The target was a KRR1 small subunit processome component second KH domain-containing protein from the uncultured marine thaumarchaeote AD1000_33_B07.

Target sequence: MSDALPFKAMEIVTAIGRGFSPKKALMLLEEDNVLHIIDLHEFVGKSTDQMERIKGRIIGENGKARTNMENLTNTSISVYGKTVSIIGSTNKLKNVIDAISSLSSGSMHGSVYSKLEAVRRREKLDKLQLWENQDVF

Starting minibinder sequence: MMSSKERRLEKRRRAILEVLEILKEAARELAKNNPEKRELAEELFDLIDEYYERIKASDDPDELIELFIEFLQEKQRRVDKAAQ

Structure prediction before any mutation:
């Protein structure tokens, strides 16, 4: 019996309402995935001009900024209305949240991608060291 | 034409129906890729059709979520039983 299923059902419906496709929303059935929703007013207050600027920075030209962040963090990101929503594992969510915070503060996209790449590389190295030290046999 | 509240209800219904349509396609692929599971795929297809109609007919946003939860639970139970 899955005690998480009622919660996951609500998350799936919520995710679709935040602009995710049904296929992306169904990723929430994976045990490690959660939905996180950021109210962009937390970064820019009530300024309509700043809201549109921040959304544009997160999406990027032809959606490239969003796609790069998704690839570097293995998450799904949706910008809809006044929110940015993220589907992914808990540790990956923090990386995306930090990236969005940096973009909203005016950091250059290249700097944000470099930080995400460094984190991804560090995580790969830590995983390889864990495999070498793991006594699975 | 539709009130704000009715629009929100209809958005919820549509979201669930879209999920059910994706799961119906997954059931078709299950039968194609695993002929030995064709009976399970047919059961899942029928289950999806039943809940699809119940979701379409409901006017209560809480009932929509309850039906979706019930569907997910029943789907998992049938999948688990077939794996025994």
């Amino acid at each position: 019996m899955s005690d998480a299923l009622p919660f996951k059902a609500m998350e799936i419906v919520t995710a679709i309402g935040r602009g995710f496709s049904p296929k992306k929303a169904l990723m929430l059935l994976e045990e490690d995935n959660v939905l996180h929703i950021i109210d962009l007013h937390e970064f820019v207050g009530k300024s309509t001009d700043q809201m549109e600027r921040i959304k544009g920075r997160i999406i990027g030209e032809n959606g490239k900024a969003r796609t790069n962040m998704e690839n570097l963090t293995n998450t799904s990101i949706s910008v809809y209305g006044k929110t940015v929503s993220i589907i992914g594992s808990t540790n990956k969510l923090k990386n995306v949240i930090d990236a969005i915070s940096s973009l909203s503060s005016g950091s250059m996209h290249g700097s944000v991608y470099s930080k995400l790449e460094a984190v991804r590389r560090r995580e790969k190295l830590d995983k390889l060291q864990l495999w070498e030290n793991q006594d699975v046999f | 034409m539709m009130s704000s509240k009715e629009r929100r209800l209809e958005k919820r219904r549509r979201a669930i129906l879209e999920v059910l349509e994706i799961l119906k396609e997954a059931a078709r692929e299950l039968a194609k890729n695993n002929p030995e599971k064709r009976e399970l795929a047919e059961e899942l297809f029928d289950l999806i059709d039943e809940y699809y109609e119940r979701i379409k007919a409901s006017d209560d946003p809480d009932e929509l979520i309850e039906l979706f939860i019930e569907f997910l639970q029943e789907k998992q139970r049938r999948v688990d039983k077939a794996a025994q």

All structures and effects on binding were computed rather than measured, and may be mistaken.

The binder mutation E66->R was predicted to be strongly deleterious. E66, in helix 3, had no consistent contact with the target, yet reversing its charge left the complex without a reliable model. The contacts did not explain this, and the starting design remained the incumbent.

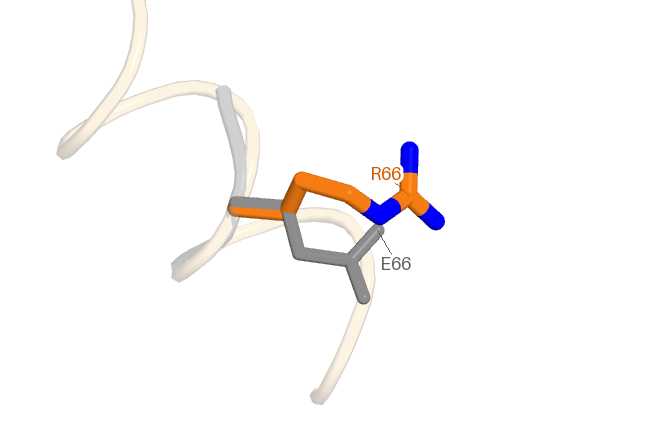
E66->R, with no target residue near enough to draw; close-ups show old side chains in gray, new ones in orange and target residues in blue. In every panel, a dashed line is a polar contact in that particular model; only those that persist from model to model count as bonds in the text.

A15->W gave much lower predicted affinity. The small A15 of helix 1 had rested against target I16, and the tryptophan mutant could not be placed with confidence. The indole ring was probably too large for so close an approach.

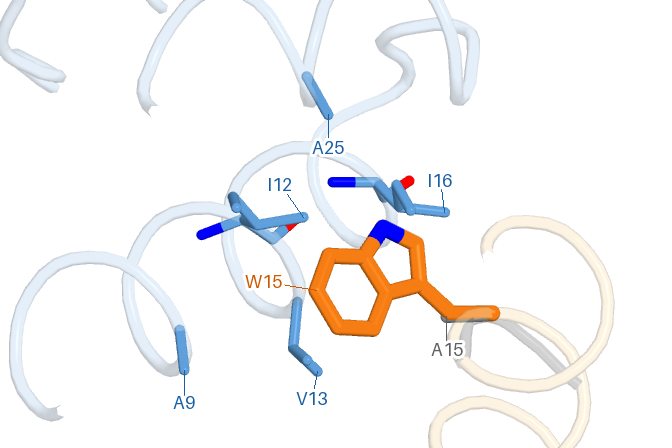
A15->W overlaid on the earlier pose, with target A9, I12, V13, I16 and A25.

I65->M, in helix 3, was predicted to be damaging. The isoleucine had lain against target M10 and V13, whereas methionine left the binding mode uncertain. Both are hydrophobic, so the branched, less flexible shape of isoleucine may have mattered.

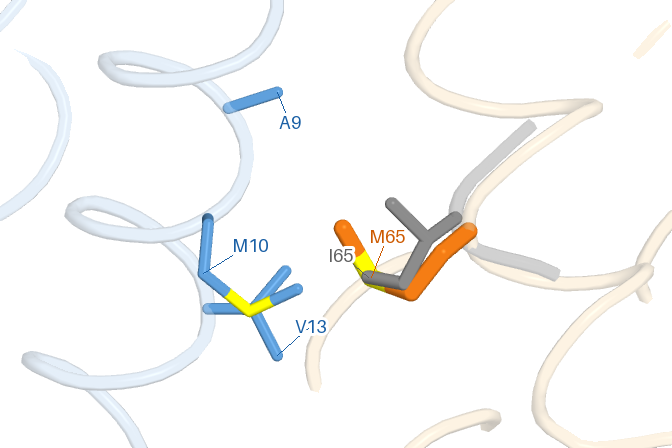
I65->M beside target A9, M10 and V13.

Predicted affinity was far lower for V19->T/F68->Y. Binder V19 had contacted target L26, and F68 had covered target A9, I12 and V13; the mutant had no dependable placement. Each mutation brought a hydroxyl to a nonpolar contact, where burial could be costly, but their effects could not be separated.

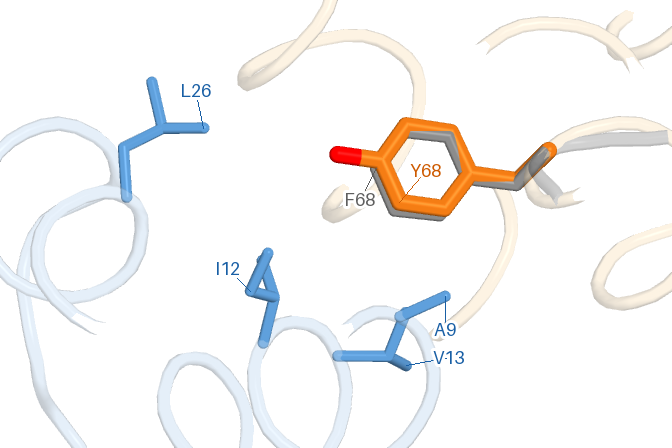
F68->Y overlaid on the earlier pose, with target A9, I12, V13 and L26.

A15->N/V19->A was predicted to be highly damaging. No trustworthy complex emerged to replace the contacts of A15 with target I16 and V19 with target L26. Either the polar amide beside an isoleucine or the loss of hydrophobic bulk beside a leucine could have been responsible.

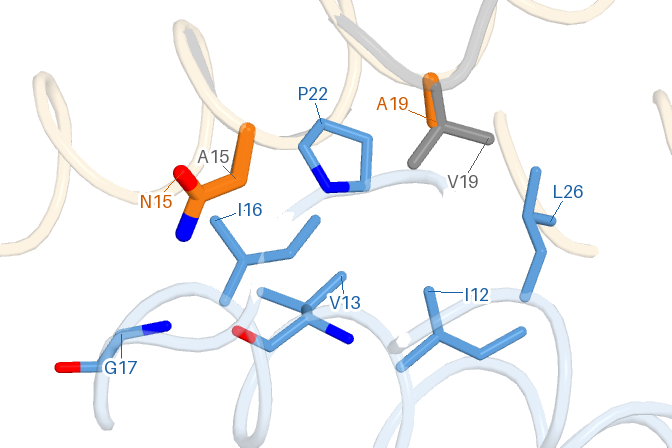
A15->N/V19->A overlaid on the earlier pose, with target I12, V13, I16, G17, P22 and L26.

With E18->M, predicted affinity was much lower. E18 in helix 1 had leaned on target P22, and the mutant's position was unresolved. Although methionine might seem a natural partner for a proline ring, this site may have needed a polar tip that could face water.

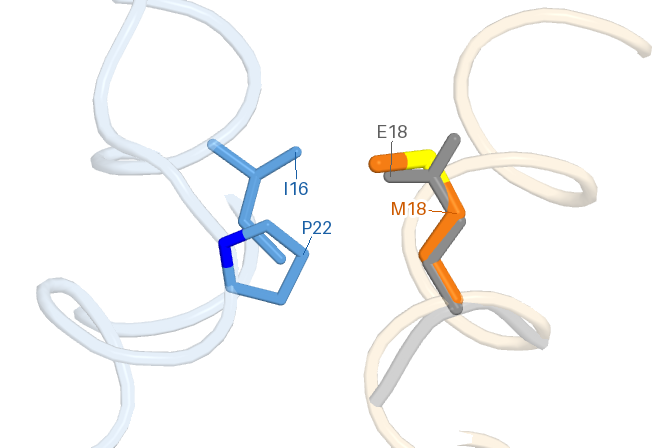
E18->M near target I16 and P22.

E18->Q/I22->V was predicted to be beneficial, and this mutant became the incumbent. Q18 only grazed target I16 and P22, while binder residue 22 shifted its contact from target L26 to P22. Removing a charge while staying polar, or shortening a branched side chain, may have let helix 1 settle better. Neither mutation was tried alone.

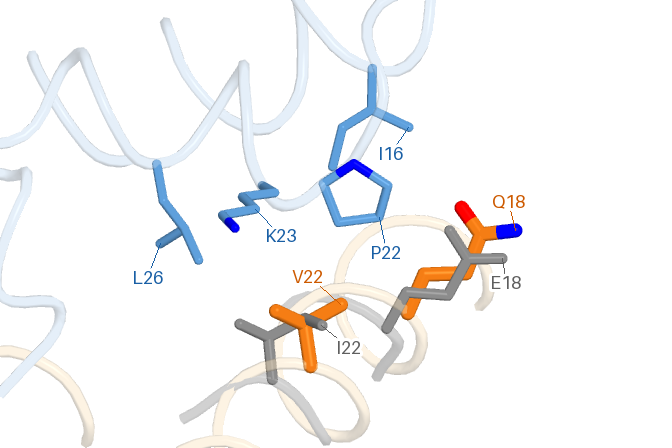
E18->Q/I22->V with target I16, P22, K23 and L26.

Against the new incumbent, R12->Y was predicted to be strongly deleterious. R12 in helix 1 had just brushed target M10 and V13, and tyrosine left no convincing arrangement of the two chains. So light a contact offered little explanation for so large a loss.

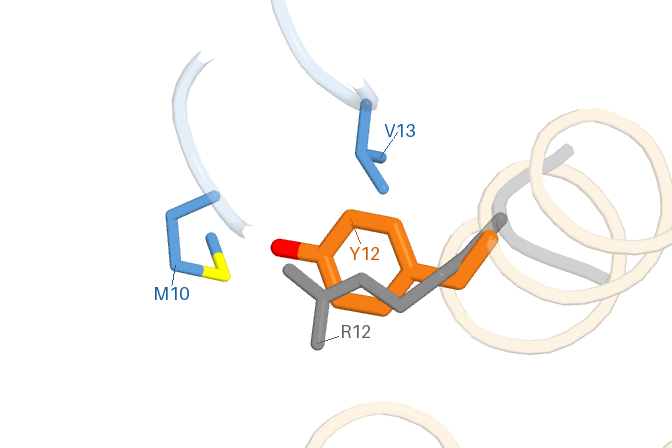
R12->Y near target M10 and V13.

R12->Y/A26->E also had lower predicted affinity than the incumbent. Y12 now sat against target V13, while E26 gave up the contact that binder A26 had made with target F137. The new aromatic contact was not enough for a net gain. The pair fared less badly than R12->Y alone, for reasons the contacts did not reveal.

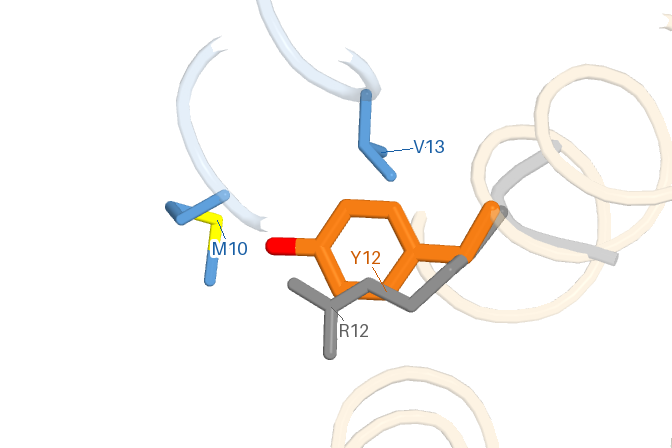
R12->Y in the double mutant, with target M10 and V13.

A15->L was predicted to be severely damaging. Where alanine had met target I16, leucine yielded no reliable complex. Since leucine is both nonpolar and favorable in helices, its size was the likely problem, as with tryptophan.

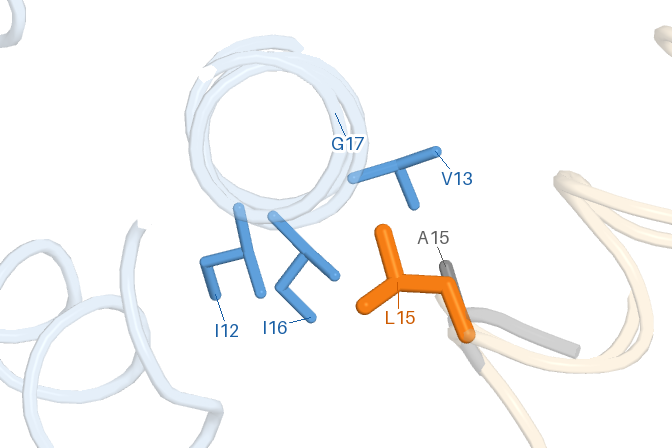
A15->L overlaid on the earlier pose, with target I12, V13, I16 and G17.

For Q18->L/Q73->W, predicted affinity was far lower. Q18 had skimmed target I16 and P22, and Q73 in helix 3 had contacted target L5; the mutant's docking was uncertain. The result echoed the earlier hydrophobic replacement at position 18, although the bulky tryptophan could equally have been the cause.

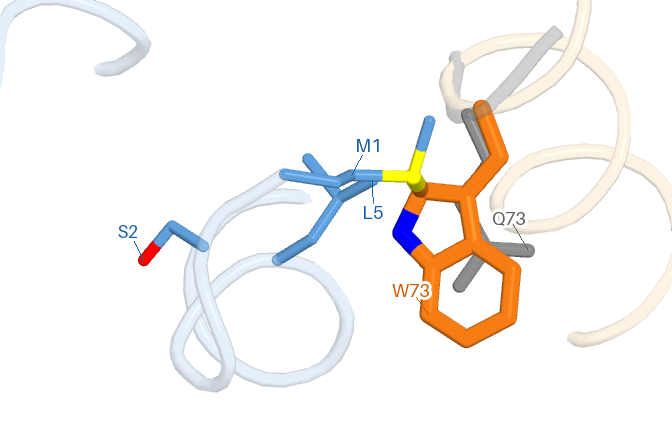
Q73->W with target M1, S2 and L5.

K81->A was predicted to be neutral, and the incumbent was kept. Neither lysine nor alanine at this site near the end of helix 3 made a lasting contact with the target, consistent with a position outside the interface.

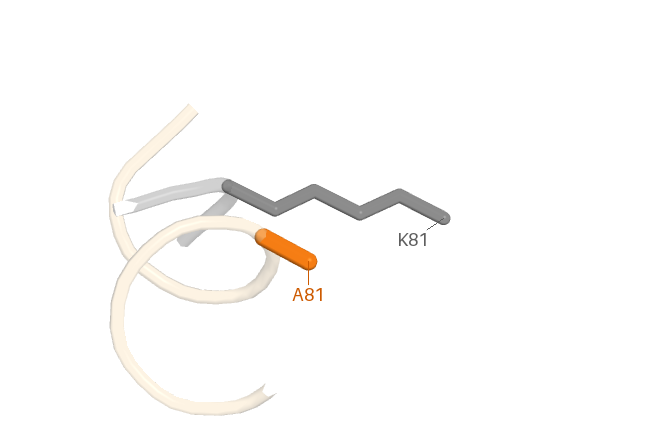
K81->A, with no target residue near enough to draw.

A26->L/I65->V was predicted to be very deleterious. Binder A26 had touched target F137 and I65 had met target M10 and V13, but the mutant could not be positioned reliably. Leucine may have crowded the first site, or valine may have underfilled the second.

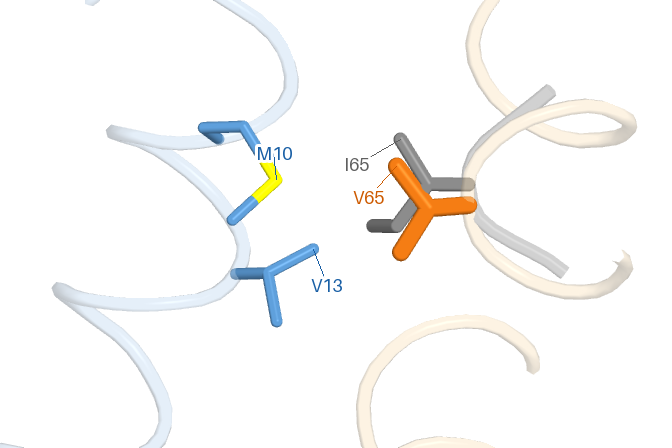
I65->V beside target M10 and V13.

A15->G/I65->Y gave much lower predicted affinity, with no credible bound arrangement. Glycine removed the methyl group that had met target I16 and may have loosened helix 1. Tyrosine put a large ring where isoleucine had fitted against target M10 and V13. Either change might have accounted for the loss.

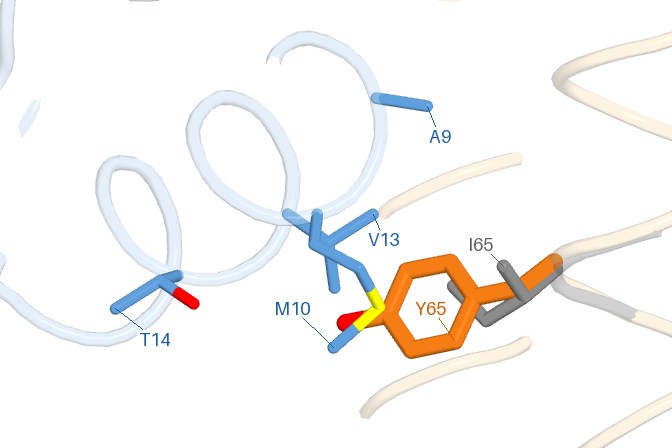
I65->Y overlaid on the earlier pose, with target A9, M10, V13 and T14.

The pair I16->M/Q73->G was predicted to be highly damaging. The binder's own I16 had contacted target V13, and Q73 had contacted target L5; the mutant's binding mode was unclear. Both mutations added flexibility, and glycine left no side chain to reach L5, but neither was isolated.

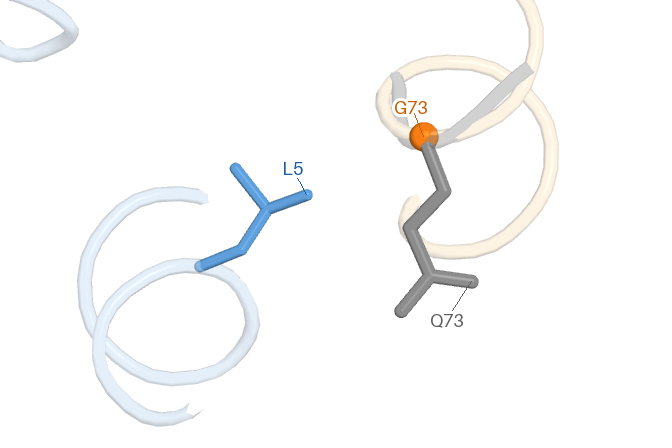
Q73->G overlaid on the earlier pose, with target L5.

Predicted affinity was lower with I65->L. Leucine kept the contact with target M10 but exchanged V13 for A9, and binder L72 lost its contact with target L29. Moving the side-chain branch may have shifted helix 3 enough to disturb packing two turns away.

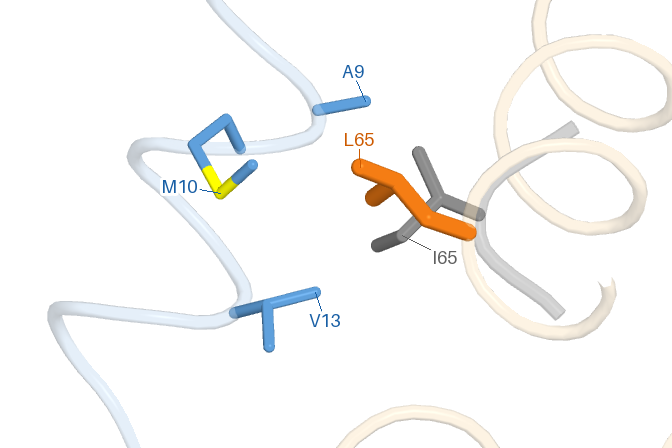
I65->L beside target A9, M10 and V13.

Q73->R was predicted to be strongly advantageous and was carried forward into a new incumbent. Arginine contacted target L5, just as glutamine had, so no new partner explained the gain. Its longer aliphatic stem may have covered the leucine better while leaving the charged tip in water.

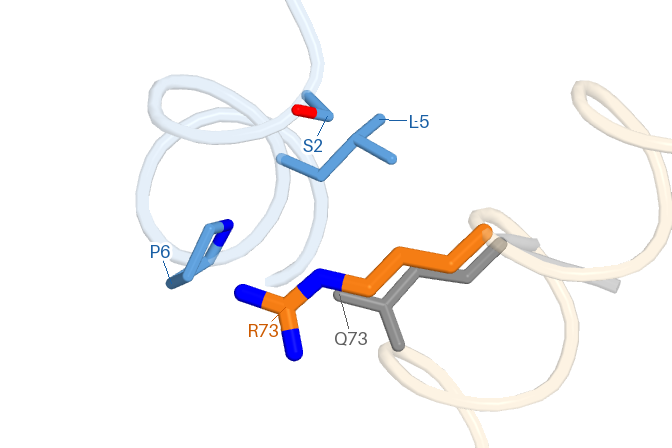
Q73->R with target S2, L5 and P6.

Relative to that incumbent, V19->T/F68->M had far lower predicted affinity. V19 had lain against target L26 and F68 against target A9, I12 and V13, and the mutant gave no dependable complex. Threonine added polarity and methionine removed a flat aromatic surface. Both mutants containing V19->T had also changed F68, so neither position could be singled out.

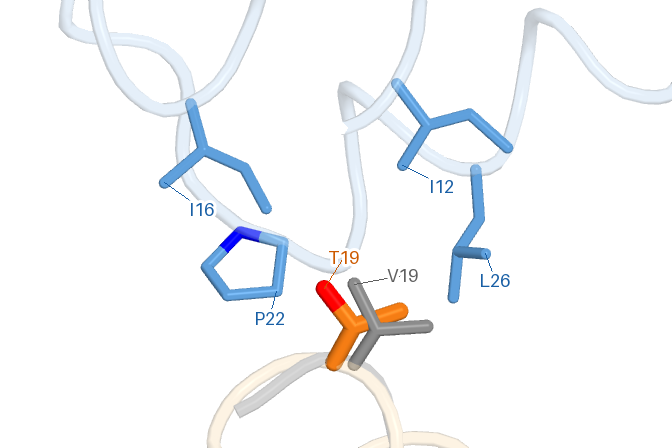
V19->T with target I12, I16, P22 and L26.

The best design overall carried E18->Q/I22->V/Q73->R. It had a confidently modelled interface and much higher predicted affinity than the starting design.

Final sequence: MMSSKERRLEKRRRAILQVLEVLKEAARELAKNNPEKRELAEELFDLIDEYYERIKASDDPDELIELFIEFLREKQRRVDKAAQ

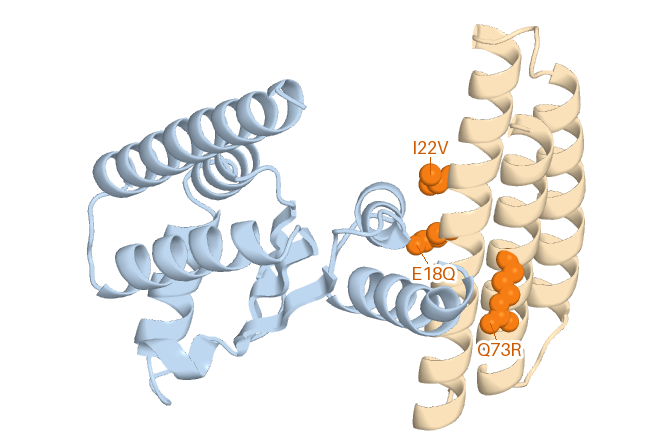
The final complex, with the target in pale blue, the binder in pale orange and the side chains that differ from the start as orange spheres.

Overall, the predictions favored a closely fitted, mostly nonpolar face formed by binder helices 1 and 3 against the helical surface near the target's N-terminus. In helix 1, they favored a small alanine at position 15 against target I16, and a polar, uncharged Q18 beside target P22 together with a compact V22 against target P22, K23 and L26. Aliphatic side chains completed this side, with binder I16 on target V13, and V19 and L23 on target L26.

In helix 3, isoleucine was preferred at position 65, where it finally met target A9 and M10. The aromatic F68 spanned target A9, I12 and V13, I69 met target P6, and L72 reached target L5, A9 and L29. The long, charged R73 beside target L5 gave the clearest predicted gain from a single mutation. Support for binder I16, V19 and F68 came from their contacts and from double mutants, while L23, I69 and L72 were never varied.

The predictions argued against bulk at position 15, hydrophobic replacements at 18, tyrosine at 12, and even conservative changes at 65. More tentatively, they disfavored hydroxyls in the nonpolar contacts and glycine in the interface helices. Lack of contact did not guarantee freedom to mutate: K81->A was predicted to be tolerated, whereas E66->R was not.